# Sequence variants of a minibinder against a SprT-like protein

The target, a SprT-like domain-containing protein from Terriglobia (possibly a single domain of it): MPDLRGAAVRVESAAGLRDRRGPVHAGAFLRERRIALDCTRAEFPRILVHEVAHFAWLRLGNAARRSYENVVSAELRRGTRGELGWSAEWRKIALAEGDEVRRTRRWREYCCESFCDTAAWMYSGLRQHEEFTLGTRGRRARREWFERNVGERALSI

The starting 78-residue minibinder: GPERVIIEARVDRARGVVELTIERIDEEGKPSIYFLEVPYSPDDPPLQSYEIELGPGKRYSLDALRPGNRVFLAFFPL

The site combined three parts of the target: a strand running from R10 to A14, a helical surface bearing R41, F44, P45, L48, V49 and V52, and the N-terminal loop beginning at M1. In the starting design, binder strand 1 paired with the target strand, binder strands 4 to 6 covered the helical surface, and binder N69 and R70 met the loop.

All structures and effects on binding described here came from a structure prediction model, and none was measured in a laboratory. Each mutant was made from the current lead, meaning the best design up to that point, and compared with it. Mutations are always in the binder, and target residues are labelled as such.

## Strand 1 and the edges of the site

The first mutant was E8→D + F76→Y. E8 had rested against target A8 and R10, and F76, on strand 6, against target T40, R41 and F44. The pair was predicted to be strongly deleterious and was dropped. No reliable binding pose emerged, so there were no new contacts to inspect. The added hydroxyl may have fitted poorly at position 76, but the shorter acid at position 8 could also have contributed.

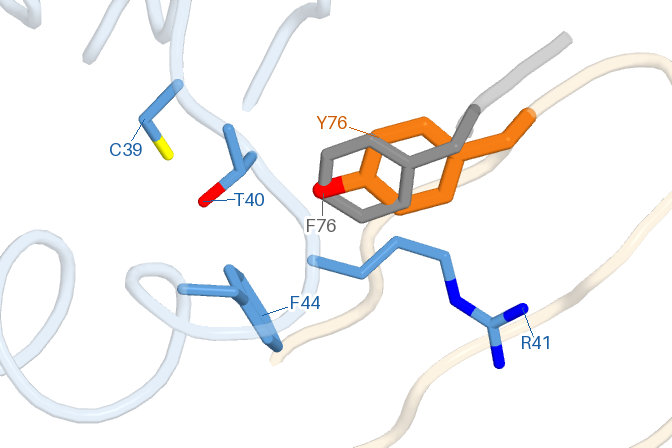
F76→Y beside target C39, T40, R41 and F44, with the old side chain in gray, the new one in orange and target residues in blue. The close-ups each come from a single predicted structure, whose polar contacts are dashed; a bond that most other predictions lack is treated as absent in the text.

In E3→L + V5→K, the loop residue E3 had only grazed target S13, A14 and A15, while V5 had shared a backbone hydrogen bond with target S13. Predicted binding fell sharply, and the starting design remained the current lead. Again the binder could not be placed with confidence. Removing an acid and adding a base may have unsettled this end of the strand pairing, although no contacts were available to support that idea.

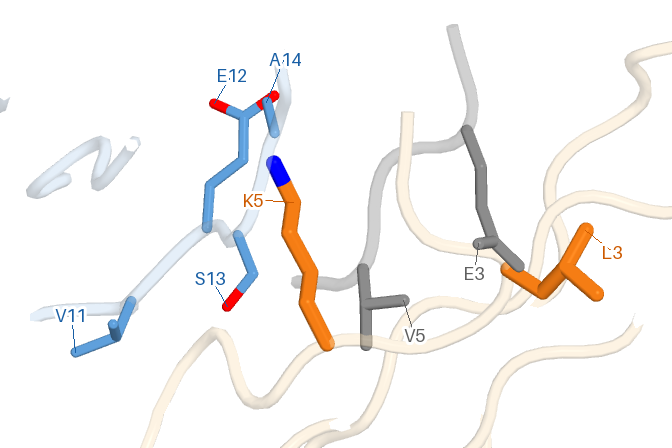
E3→L + V5→K, overlaid on the earlier design's pose, near target V11, E12, S13 and A14.

Next came I7→Y + P67→L. I7 had paired through its backbone with target V11, and P67, on strand 5, had touched target M1. The combination was predicted to boost binding and became the current lead. Y7 packed against target V11, and L67 reached target V49 while keeping M1. Strand 1 loosened, however, as the backbone bonds at positions 5 and 7 and the contacts of I6 with target R10 and E12 disappeared. Added nonpolar contact plausibly outweighed those losses, but neither mutation could be credited alone.

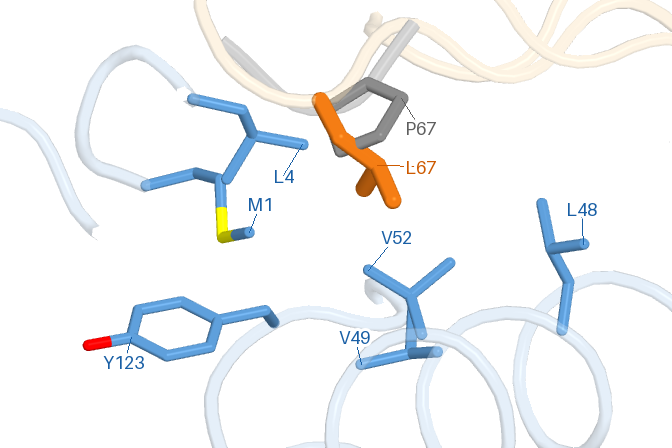
P67→L with target M1, L4, L48, V49, V52 and Y123.

E8→D was then tried by itself, in a background where E8 had no persistent contact with the target. It was predicted to be neutral and was not kept. D8 found no steady partner either, which probably explains why its length mattered little. This cast suspicion on F76→Y in the first mutant, with the caveat that E8 had been touching the target in the starting design.

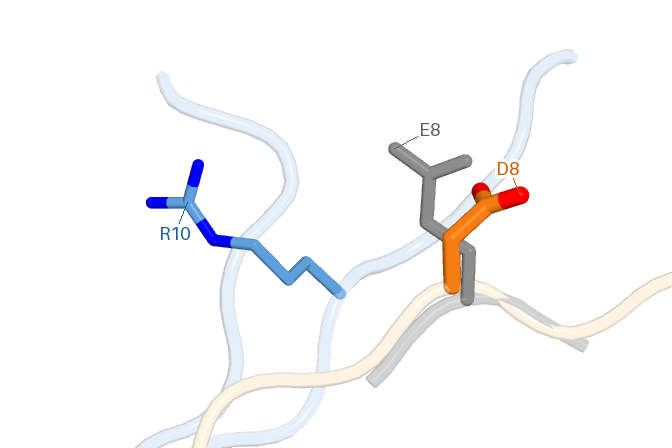
E8→D near target R10.

## The sheet facing the helix and N-terminal loop

D63→W + L67→V altered two positions on strand 5. D63 had formed a salt bridge with target R41 and leaned on target F44, while L67 had contacted target M1 and V49. This mutant was predicted to diminish binding and was set aside. W63 lay against target T40, R41 and F44, but the salt bridge was gone, as were the hydrogen bond from S61 to target R41 and the packing of F76 on target F44. V67 touched target M1 and L4 and no longer reached V49. Disruption of the polar contacts around the arginine was a likely cost, and the shorter side chain at 67 may have added to it.

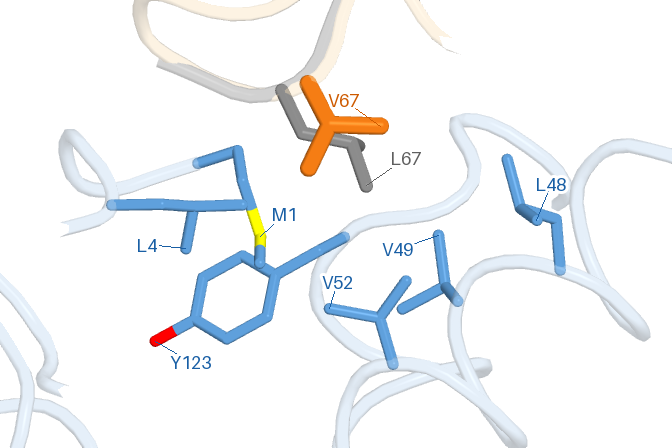
L67→V with target M1, L4, L48, V49, V52 and Y123.

The next pair was L47→F + N69→Y. L47, on strand 4, had covered target F44 and P45, and the loop residue N69 had hydrogen-bonded to target D3 and the backbone of target L4. The predicted effect was strongly deleterious, so the current lead stood. F47 touched the same residues as the leucine, whereas Y69 still lay against target D3 but made neither hydrogen bond. A compact amide is well suited to binding exposed backbone, so its loss was a plausible cause, though a poor fit of F47 could not be excluded.

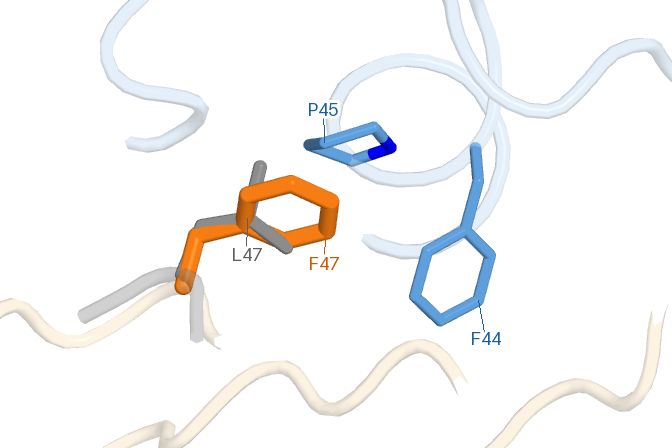
L47→F beside target F44 and P45.

F75→A removed a ring from strand 6 that, in the current lead, had only brushed target S13. It was predicted to be beneficial and was carried forward with Y7 and L67. A75 itself made hardly any contact, but V5 and Y7 regained their backbone hydrogen bonds to target S13 and V11, and I6 again met target E12. The effect therefore looked indirect: less bulk at 75 may have let strand 1 settle against the target strand.

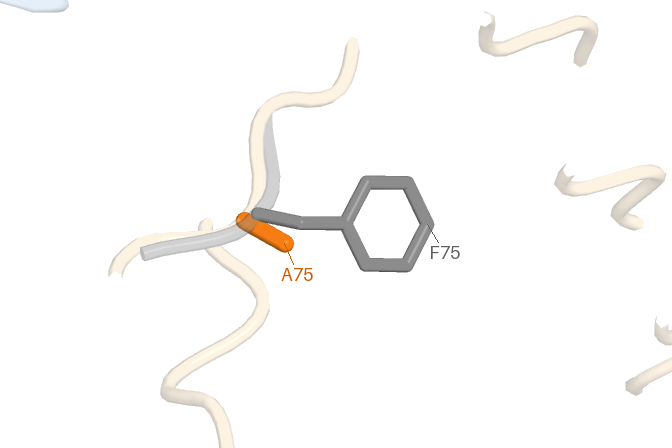
F75→A, with no target residue close enough to be drawn.

## Around target R41 and F44

E8→Q + D63→E combined two conservative mutations. E8 was by now touching target R10 again, and D63 lay against target R41 and F44, salt-bridged to the arginine. Predicted binding was essentially unchanged, and neither mutation was retained. Q8 made only glancing contact with target R10, while E63 preserved the salt bridge and packing. S49 lost its hydrogen bond to target R41, but R70 gained one to the backbone of target L4, and F76 reached target C39. Either acid seemed able to serve the arginine.

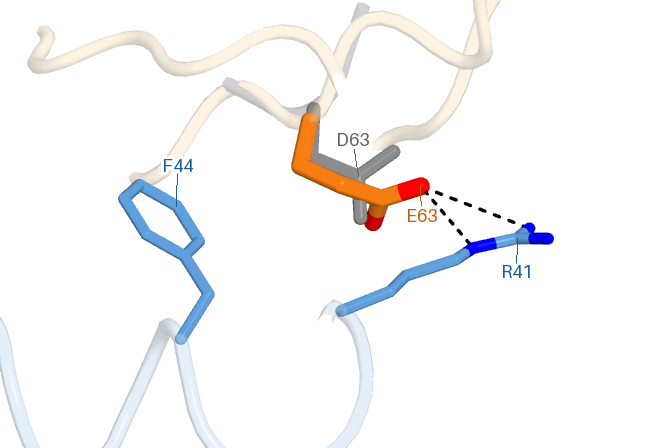
D63→E beside target R41 and F44.

L65→Y replaced a strand 5 leucine that had sat on target F44, P45 and L48. The mutation was predicted to be deleterious and was discarded. Y65 kept those contacts, extended to target V49 and S124, and hydrogen-bonded to the backbone of target Y123 and S124. These additions did not explain the result. One possibility is that stripping water from the hydroxyl cost more than its new bonds returned.

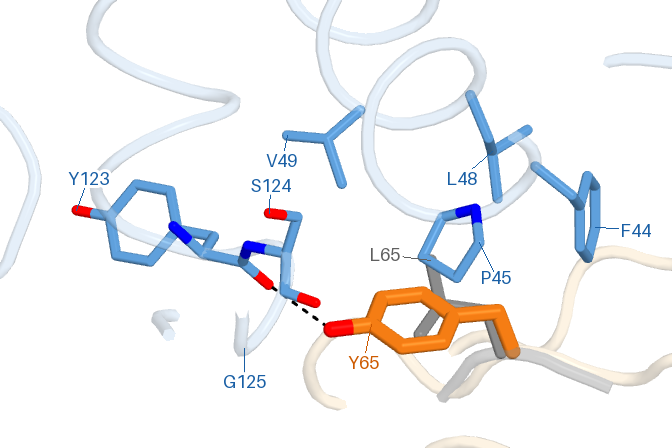
L65→Y among target F44, P45, L48, V49, Y123, S124 and G125.

In D63→E + F76→M, the aspartate had been paired with target R41, and the phenylalanine had packed against target T40, R41 and F44. Binding was predicted to diminish, leaving the current lead in place. Both new side chains kept their predecessors' partners, and S49 again lost its bond to target R41. Because D63→E had been tolerated alongside E8→Q, methionine was the likelier culprit. A flexible chain may cover this patch less effectively than a rigid, flat ring.

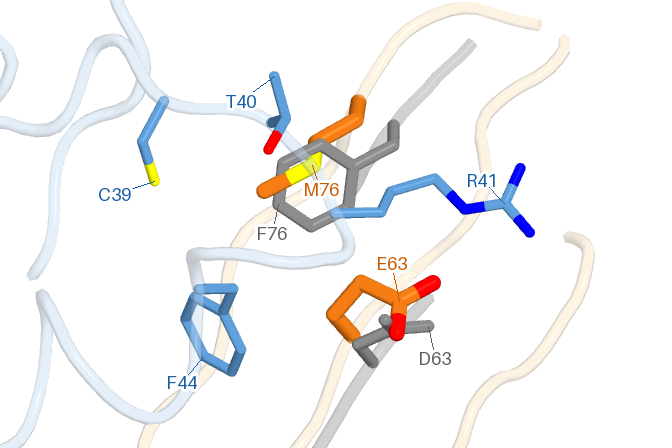
D63→E + F76→M with target C39, T40, R41 and F44.

## The N-terminal loop and adjoining helical surface

R70→L changed a strand 6 residue that had packed against target L4 and hydrogen-bonded to the backbone of target G6. The prediction was neutral, and arginine stayed. L70 maintained the packing without the hydrogen bond, suggesting that this bond added little and that the arginine's aliphatic stem did the useful work.

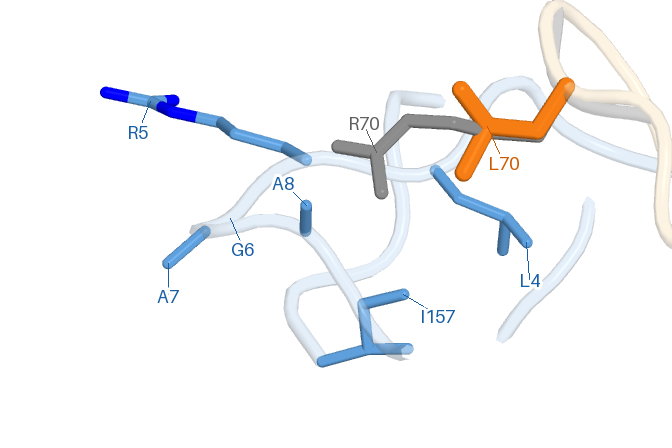
R70→L near target L4, R5, G6, A7, A8 and I157.

L65→F returned to the leucine lying over target F44, P45 and L48. It made no appreciable difference to predicted binding and was not adopted. F65 reached target V49 and S124 in addition to the leucine's partners, just as tyrosine had. The comparison suggested that a ring could be accommodated and that the tyrosine's hydroxyl had been the liability. Touching more of the target brought no predicted gain in either case.

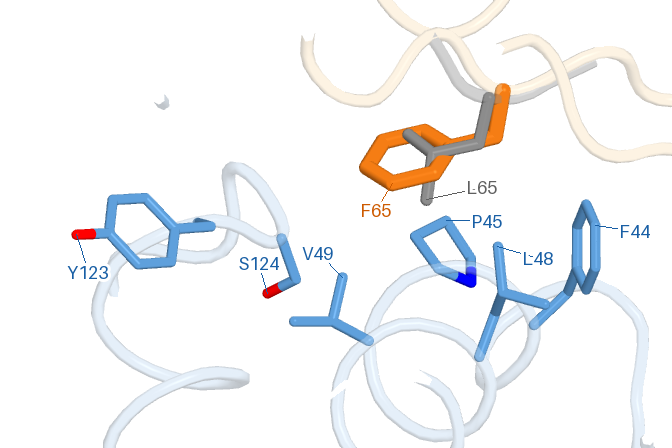
L65→F among target F44, P45, L48, V49, Y123 and S124.

L47→R + A74→G involved two nonpolar contacts, L47 with target P45 and A74 with target F44. Together the mutations were predicted to be deleterious, and both were dropped. R47 still touched target P45 and hydrogen-bonded to the backbone of target R41, but it brought a positive charge close to that arginine. G74 barely reached target S13 and F44. Charge repulsion, the missing methyl group and glycine's low strand propensity were all plausible contributors.

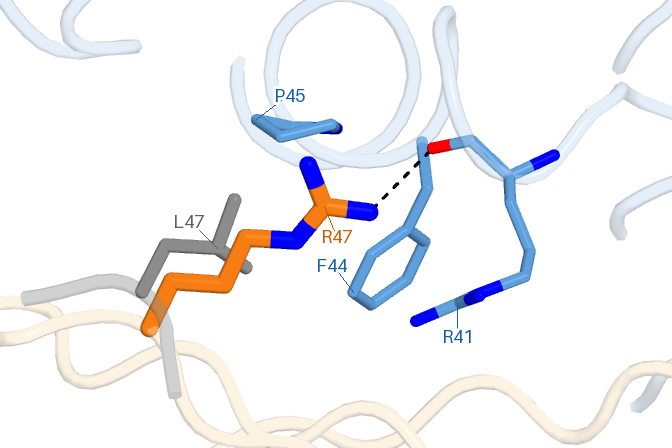
L47→R beside target R41, F44 and P45.

## Strands 1 and 6

Y7→Q + R70→M came next. Y7 had lain along target V11, E12 and S13, with a backbone bond to V11 and another hydrogen bond to S13, and R70 had contacted target L4 and G6. The mutant was predicted to diminish binding and went no further. Q7 had no lasting contact with the target, while M70 packed against target L4 and I157. Since leucine had been tolerated at 70, the loss of the tyrosine's packing and strand pairing was the more likely explanation.

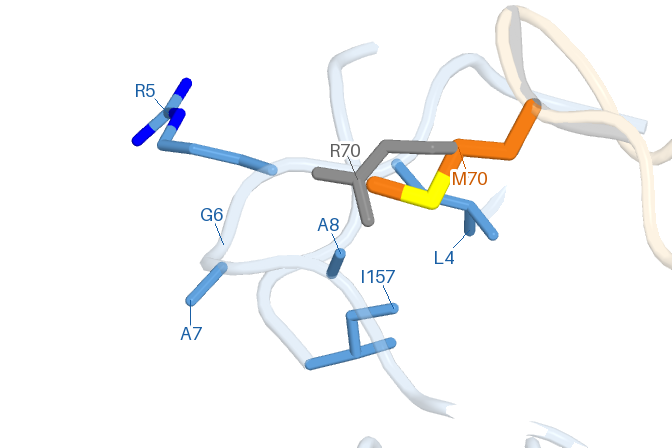
R70→M near target L4, R5, G6, A7, A8 and I157.

V5→E + F72→E introduced two acids. V5 had been backbone-paired with target S13, and F72 had nestled among target L4, V11, L48 and V52. The pair was predicted to be neutral, so the current lead was unchanged. E5 kept the backbone bond, but E72 retained only target V11 and L48. L65 also lost target F44 and L67 lost target V49, while R70 gained a bond to the backbone of target A7. The contacts did not explain why a charge was tolerated in such a nonpolar spot, and the two mutations may have offset each other.

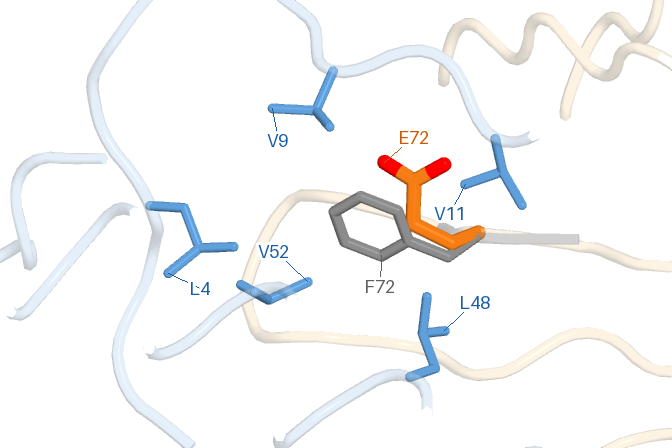
F72→E among target L4, V9, V11, L48 and V52.

In V5→I + L73→A, V5 had supplied the same backbone bond to target S13, and L73 had only skimmed target V11 and F44. This combination was predicted to boost binding and became the current lead. I5 kept the bond, A73 remained marginal, and L65 lost its contact with target F44, so the contacts offered no clear explanation. Isoleucine may have supported strand 1, or trimming position 73 may have eased the fit, as proposed for 75. Neither was tested alone.

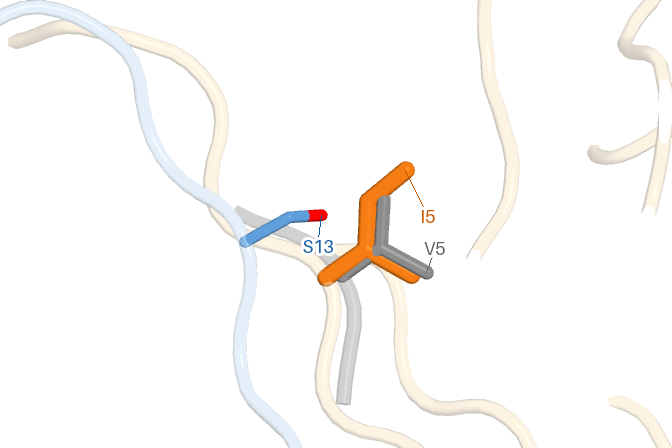
V5→I beside target S13.

## The interface as a whole

The best design overall carried V5→I + I7→Y + P67→L + L73→A + F75→A. Its predicted binding was far better than that of the starting design, and its interface was modelled with confidence.

Its sequence: GPERIIYEARVDRARGVVELTIERIDEEGKPSIYFLEVPYSPDDPPLQSYEIELGPGKRYSLDALRLGNRVFAAAFPL

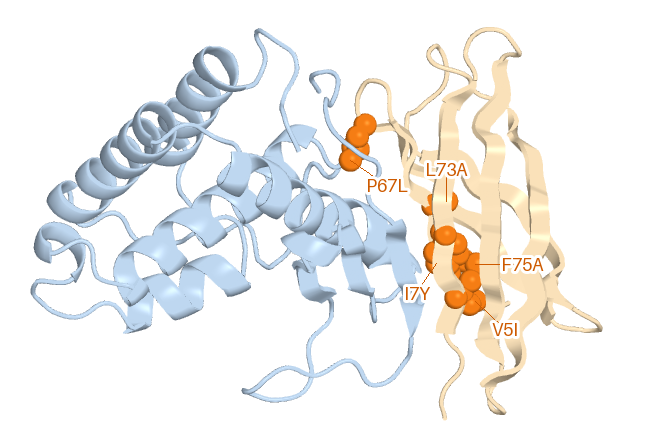
The whole final complex, with the target in pale blue, the binder in pale orange and side chains that differ from the start as orange spheres.

Along the target strand, the predictions favored backbone pairing from binder positions 5 and 7 to target S13 and V11. The best design had isoleucine at 5, a tyrosine at 7 that both packed and hydrogen-bonded, and R4 salt-bridged to target E12. Alanine was favored at 75, and possibly at 73, even though neither position made much contact.

Around target R41, the predictions favored an acid at 63, accompanied by S49 and S61, with phenylalanine at 76 against target T40, R41 and F44. Leucines at 47, 65 and 67 and alanine at 74 suited the nonpolar helical surface. F72 spanned the target's loop, strand and helix, although it was not shown to be essential. At the N-terminal loop, N69 supplied hydrogen bonds, while position 70 accepted either arginine or leucine against target L4.

The clearest thing to avoid, by these predictions, was tyrosine at 65. Paired mutations also argued, less directly, against bulky aromatics at 63 or 69, replacing Y7 or F76, a positive charge near target R41, glycine at 74, and lysine at 5 together with the loss of E3.